Scientist: Our target is a GrpB family protein from unclassified Nitrospirota, possibly just one domain of it. The binder, a 76-residue minibinder, covers a surface of helices, loops and strands that mixes charged and aromatic side chains.

The target sequence is MSRDKDLDSEEIELISHKEEWSQKFTNEKELLLNVFNGYFNQIEHIGSTSVPGLDAKPIIDIAVLINDIKDVPEIIEPLSKLEYLYKGEYDLPGRHFFVKGNPRQFHLHIVDGNTEYWKQWITFREILRGNKNIRIKYQELKKNLAMRYLSDRENYTKGKSDFINTVLKENNEKSTSGL

The starting binder is MEKVTIEEGLEEALDLARKSDNLYRESLGADEIYAAMYYAQAMEYLDDPSRFLSPEDHAEFKRRYAAARRADYARQ

Modelled complex:
Amino acid sequence: MSRDKDLDSEEIELISHKEEWSQKFTNEKELLLNVFNGYFNQIEHIGSTSVPGLDAKPIIDIAVLINDIKDVPEIIEPLSKLEYLYKGEYDLPGRHFFVKGNPRQFHLHIVDGNTEYWKQWITFREILRGNKNIRIKYQELKKNLAMRYLSDRENYTKGKSDFINTVLKENNEKSTSGL
Amino acid sequence: MEKVTIEEGLEEALDLARKSDNLYRESLGADEIYAAMYYAQAMEYLDDPSRFLSPEDHAEFKRRYAAARRADYARQ
Repeated sequence: MSRDKDLDSEEIELISHKEEWSQKFTNEKELLLNVFNGYFNQIEHIGSTSVPGLDAKPIIDIAVLINDIKDVPEIIEPLSKLEYLYKGEYDLPGRHFFVKGNPRQFHLHIVDGNTEYWKQWITFREILRGNKNIRIKYQELKKNLAMRYLSDRENYTKGKSDFINTVLKENNEKSTSGL
Repeated sequence: MEKVTIEEGLEEALDLARKSDNLYRESLGADEIYAAMYYAQAMEYLDDPSRFLSPEDHAEFKRRYAAARRADYARQ
């Protein structure tokens, strides 16, 4: 069952969707509004916990569309008072990444409108919210790849990447065709 | 016609694959889109190497890429 004391530090289990995740986001957003007042356009719940019916690790992803990315340095200290640790861009240029909690409870992503990140996060969320079959396939794929390719990380990564890219490509083709 | 050296191709492909690994490790949903994008970009070197590399480099590139990735996974 559980693998003892190591489970919570390196591998947080997927659990069934919890309706309280939406309220947990709303409560945290209220705290964040005090920090971002005057700096932001939108704050959204993204990632797997924002999708009813999708198993997820219980870590809430929050995206902030900031008006001017140059203001991020001014909010690092106020965010640290809410216990957010700044992680830099963390391999995603133009995204400022923060983490909160031990064990991890929140991921915060600050971007502006000059990158595609905001649009793609919202698009993927809406695809998963609106298509039960894609949602179920994504969840089953993650579980099956972990079981099938336990010692073959390259095939595990390929399987996830192929699925995600296919879903996004098909969505773009529908939008381009106007269907 | 701007081909790259085998060293330049390895540097770029491995950098992309390693960024994908980092994003998958930290992201629990939000960054998976971009992890998948980086991975697909790395795979272009393996799936269609003629776009990037001279023909005489293809086999060695693939062998060296695979060895580097095995080493990456051994450290995880």

What evidence do we have?

Colleague: Every structure and binding effect here is computed, and none is measured. Each design is compared with the parent, the best binder so far.

Scientist: Take the swap Gly29Leu, in the binder's loop between helices 1 and 2. The glycine just grazes target Gly47 and Ser48.

Colleague: It is predicted to destabilize the complex, and no reliable binding pose emerges. The loop may lack room for leucine, or need glycine's flexible backbone.

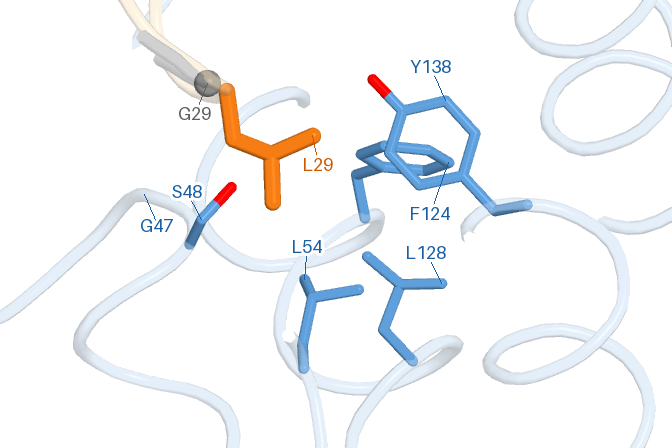
Gly29Leu near target Gly47, Ser48 and Tyr138, with the old side chain gray, the new one orange and target residues blue. These views use one predicted model apiece and draw its polar contacts as dashes; the text goes by what most predictions agree on, which may be fewer bonds.

Scientist: What about Glu32Asn/Gln76Arg? Glu32, in helix 2, hydrogen-bonds to target Tyr138, and Gln76, at the binder's tail, to target Arg153.

Colleague: The modelled interaction gets weaker, with the pose uncertain. Asparagine may be too short for Tyr138, or arginine may repel Arg153; we can't separate the two.

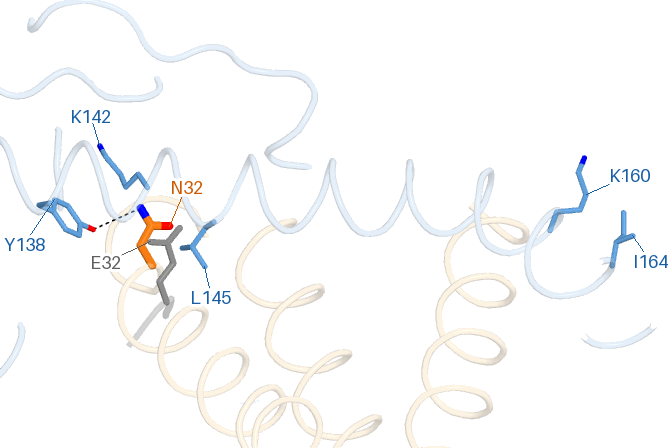
Glu32Asn with target Tyr138, Lys142 and Lys160.

Scientist: And Lys19Ser/Tyr34Met? Lys19, in helix 1, rests against target Asp91. Tyr34, in helix 2, lies against target Leu92, Tyr117 and Gln120 and hydrogen-bonds to the Glu116 backbone.

Colleague: The pair is predicted to destabilize the complex greatly, leaving no dependable pose. It removes a positive charge beside Asp91 and a hydrogen-bonding group at 34, and either could matter.

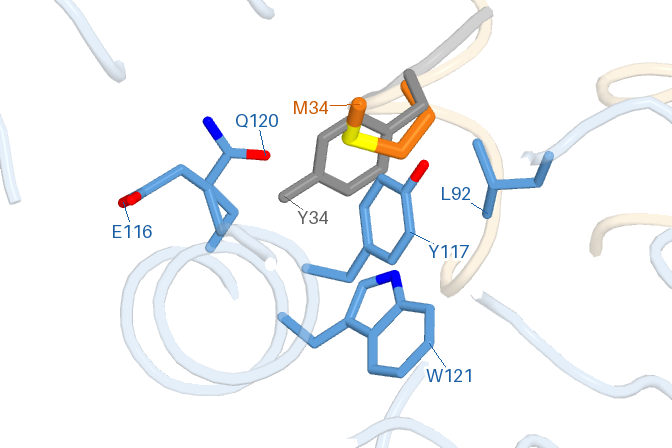
Tyr34Met with target Leu92, Glu116, Tyr117 and Gln120.

Scientist: Lys19Asp/Arg25Leu changes that lysine by Asp91 again, along with a helix 1 arginine that brushes target Tyr90.

Colleague: The modelled interaction gets much weaker, and the binder's placement is unclear. Aspartate could repel Asp91, though losing Arg25 may contribute.

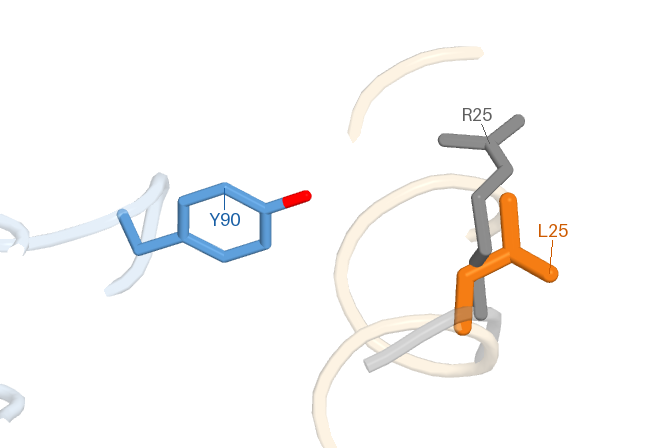
Arg25Leu near target Tyr90, with the variant overlaid on the parent's pose.

Scientist: How does Glu26Phe/Leu28Asp fare? Glu26, in helix 1, touches target Tyr90 and forms a salt bridge with Arg104. Leu28, in the loop, leans on target Lys57 and Ile59.

Colleague: This design is predicted to stabilize the complex and becomes the parent. Phe26 sits against target Leu7 and Tyr90. Asp28 hydrogen-bonds to target Ser48 and the Lys57 backbone, and forms a salt bridge with Lys142. A carboxylate plausibly suits that polar, positive site, and a ring the nonpolar patch, but neither swap can take the credit alone.

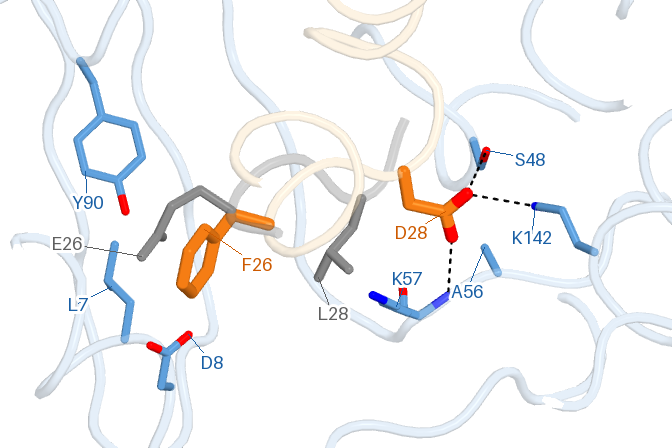
Glu26Phe/Leu28Asp with target Leu7, Ser48, Lys57, Tyr90 and Lys142.

Scientist: Consider Asp31Tyr, in helix 2. The aspartate touches target Leu92 and pairs with Arg95.

Colleague: The modelled interaction weakens sharply, and no trustworthy pose remains. Tyrosine cannot keep the salt bridge, and its bulk may crowd the site.

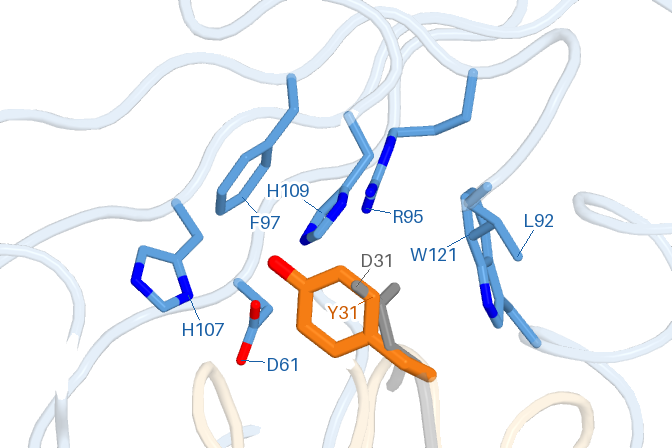
Asp31Tyr with target Leu92, Arg95, His109 and Trp121.

Scientist: What of Leu23Val, in helix 1? In this parent, the leucine lightly touches target Tyr90, Asp91 and Leu92.

Colleague: That swap is predicted to destabilize the complex. Valine still skims Asp91 and Leu92 but no longer Tyr90, and binder Gly29 loses a backbone hydrogen bond to target Tyr138. Valine's shorter reach and poorer fit in helices are possible causes.

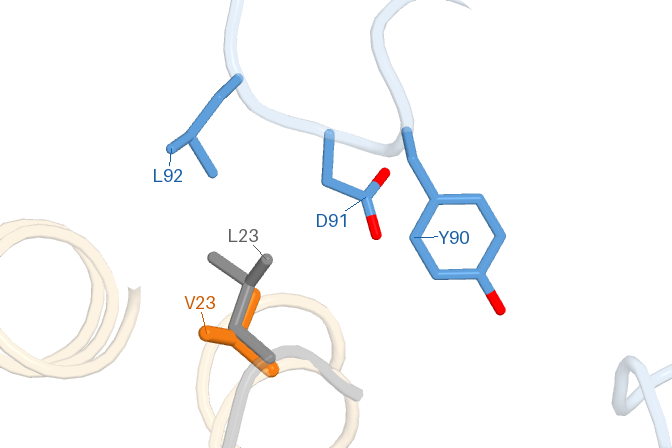
Leu23Val with target Tyr90, Asp91 and Leu92.

Scientist: In helix 3, Arg70Gln replaces an arginine lying against target Leu150.

Colleague: The modelled interaction is essentially unchanged, so the parent stays. Glutamine also touches Leu150, suggesting that this contact needs no positive charge.

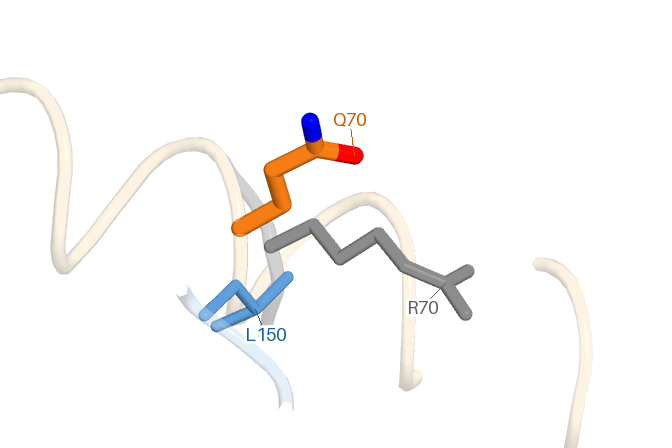
Arg70Gln beside target Leu150.

Scientist: And Tyr65Ile, in the same helix? The tyrosine has only a glancing contact with target Glu154.

Colleague: The modelled interaction gets weaker. Isoleucine makes no lasting target contact, and binder Arg70 and Tyr73 both lose touch with target Leu150. Tyr65 may help position helix 3, since its own contact hardly explains the result.

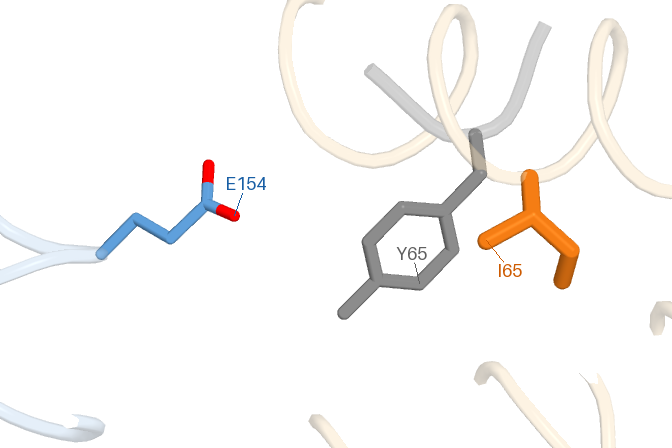
Tyr65Ile near target Glu154.

Scientist: Tyr34Gln returns to the tyrosine that meets target Leu92, Tyr117, Gln120 and the Glu116 backbone.

Colleague: It is predicted to stabilize the complex, making this the new parent. Glutamine stays against Leu92 and Tyr117 and hydrogen-bonds to Gln120, while binder Asp31 gains a hydrogen bond to target Trp121. A slimmer, polar side chain seems to suit the spot. Methionine lacks that amide, though its design also changes Lys19, so the comparison is imperfect.

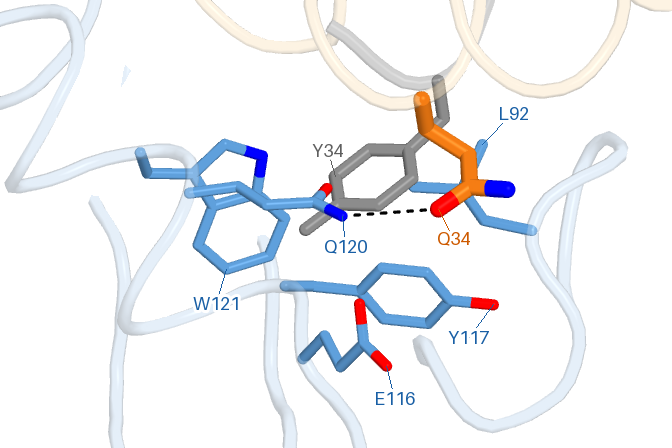
Tyr34Gln with target Leu92, Tyr117, Gln120 and Trp121.

Scientist: What happens with Lys19Glu/Asp31Phe? Lys19 still adjoins target Asp91, and Asp31 now engages target Leu92, Arg95 and Trp121.

Colleague: The prediction is a strongly destabilized complex. Glu19 puts a negative charge close to Asp91. Phe31 nestles against target Leu92, His109 and Trp121 but gives up the salt bridge and hydrogen bond. Either swap could be responsible, although the Asp31Tyr result already argues against a ring there.

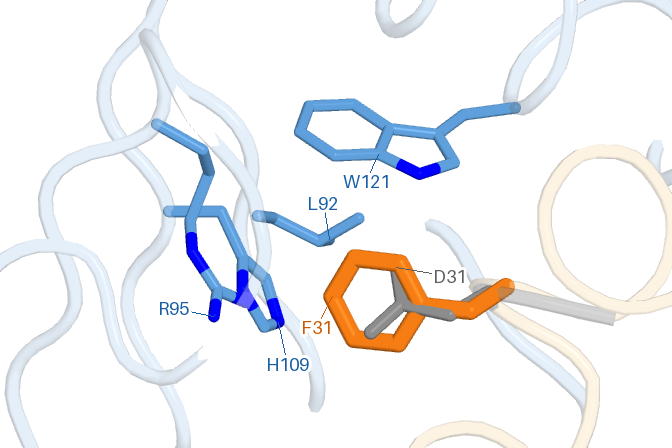
Asp31Phe with target Leu92, Arg95, His109 and Trp121.

Scientist: Glu32Arg reverses a charge. The glutamate hydrogen-bonds to target Tyr138 and lies against Phe124 and Ile164.

Colleague: The modelled interaction gets far weaker. Arginine loses those contacts and lands near target Lys57 and Lys160, where repulsion is likely. Binder Asp28 also drops a hydrogen bond to target Ser48. A preference for acid at 32 would fit the asparagine design too.

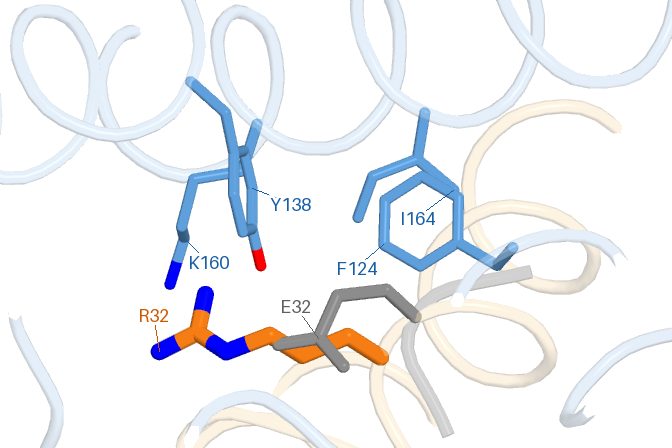
Glu32Arg with target Phe124, Tyr138, Lys160 and Ile164.

Scientist: How about Asp15Asn, in helix 1, where the aspartate has no persistent target contact?

Colleague: Predicted stability is about the same, and we keep the parent. Asparagine makes no regular contact either, so this charge probably matters little.

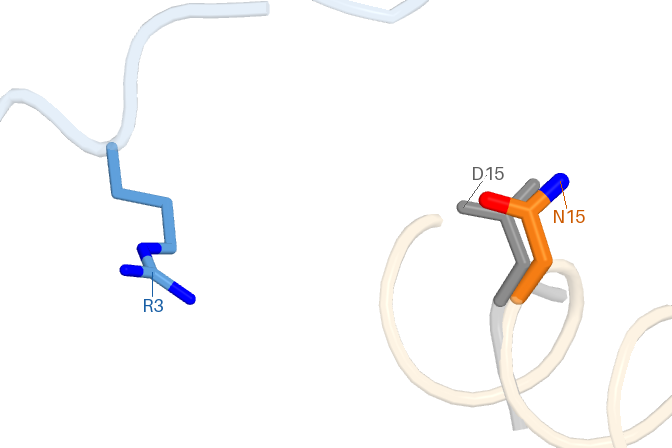
Asp15Asn with target Arg3.

Scientist: And Leu23Pro? The leucine now rests on target Leu92.

Colleague: It is predicted to destabilize the complex severely, with no convincing pose. Proline lacks a backbone amide hydrogen and may distort helix 1. Like valine, it also has less reach than leucine.

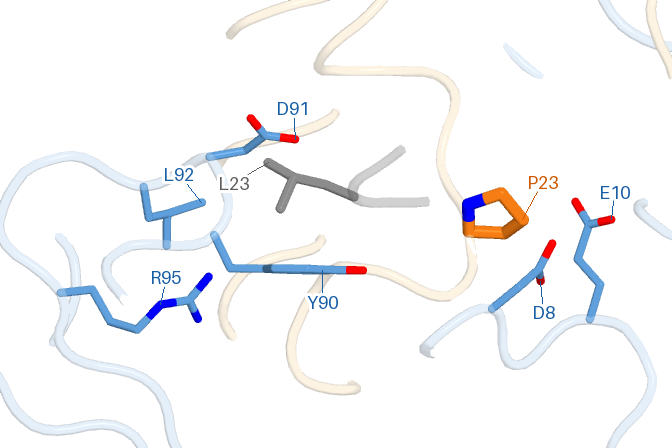
Leu23Pro near target Tyr90, Asp91 and Leu92, with the variant overlaid on the parent's pose.

Scientist: Next door is Tyr24Met. The tyrosine presses against target Thr157 and Lys160 and hydrogen-bonds to Ser161.

Colleague: The modelled interaction gets much stronger, and this design becomes the parent. Methionine lies along target Tyr156, Thr157, Lys160 and Ser161, and its backbone hydrogen-bonds to Lys160. Binder Leu23 picks up target Tyr90, and binder Arg25 reaches target Lys57 and Tyr156. A flexible chain may fit this helical face better than a rigid ring, letting its neighbours settle in.

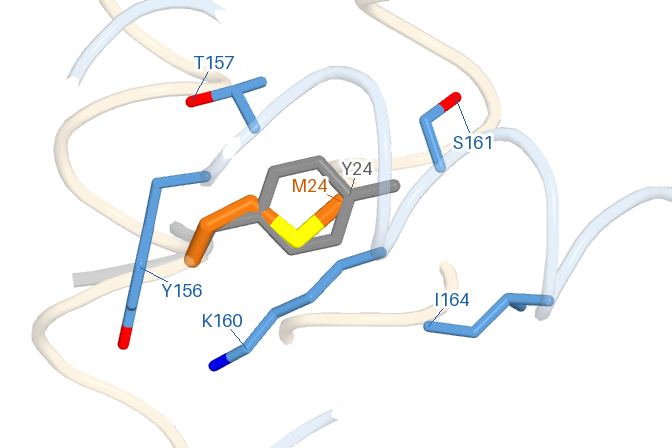
Tyr24Met with target Tyr156, Thr157, Lys160 and Ser161.

Scientist: Which design is best overall?

Colleague: That one, carrying Tyr24Met/Glu26Phe/Leu28Asp/Tyr34Gln. Its interface is confidently modelled, and its predicted interaction is far stronger than the starting binder's.

Its sequence is MEKVTIEEGLEEALDLARKSDNLMRFSDGADEIQAAMYYAQAMEYLDDPSRFLSPEDHAEFKRRYAAARRADYARQ

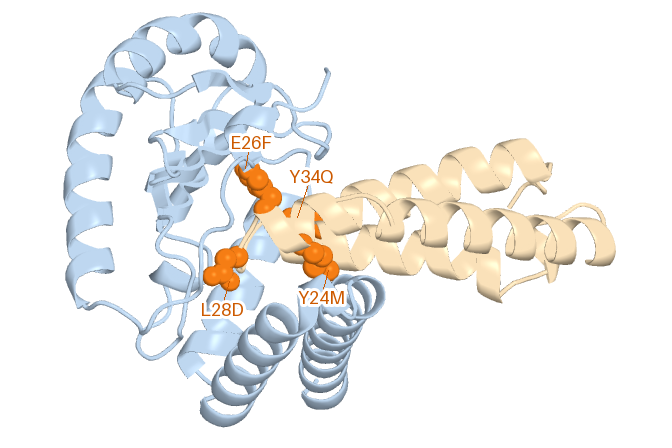
The final complex, with the target pale blue, the binder pale orange and side chains that differ from the start as orange spheres.

Scientist: So what does this target want from a binder?

Colleague: The predictions favor an interface built on the end of helix 1, the loop and the start of helix 2. Binder acids meet the target's positive charges: Asp28 at Lys142, Asp31 at Arg95, and Glu32 at Lys160, where it also bonds to Tyr138. Nonpolar binder residues flank them: Leu23 on target Tyr90 and Leu92, flexible Met24 along Tyr156 to Ser161, and Phe26 among Leu7, Tyr90 and Phe97. The evidence for Phe26 and Asp28 applies to them as a pair. Position 34 favors polar glutamine, bonding to target Gln120 and Trp121.

The predictions also favor keeping binder Gly29 and Tyr65, and probably Lys19, though it never changes alone. Positions 15 and 70 tolerate the neutral amides tried. The things to avoid are a ring at 31, a positive charge at 32, leucine at 29, valine or proline at 23 and, less certainly, an acid at 19 facing target Asp91.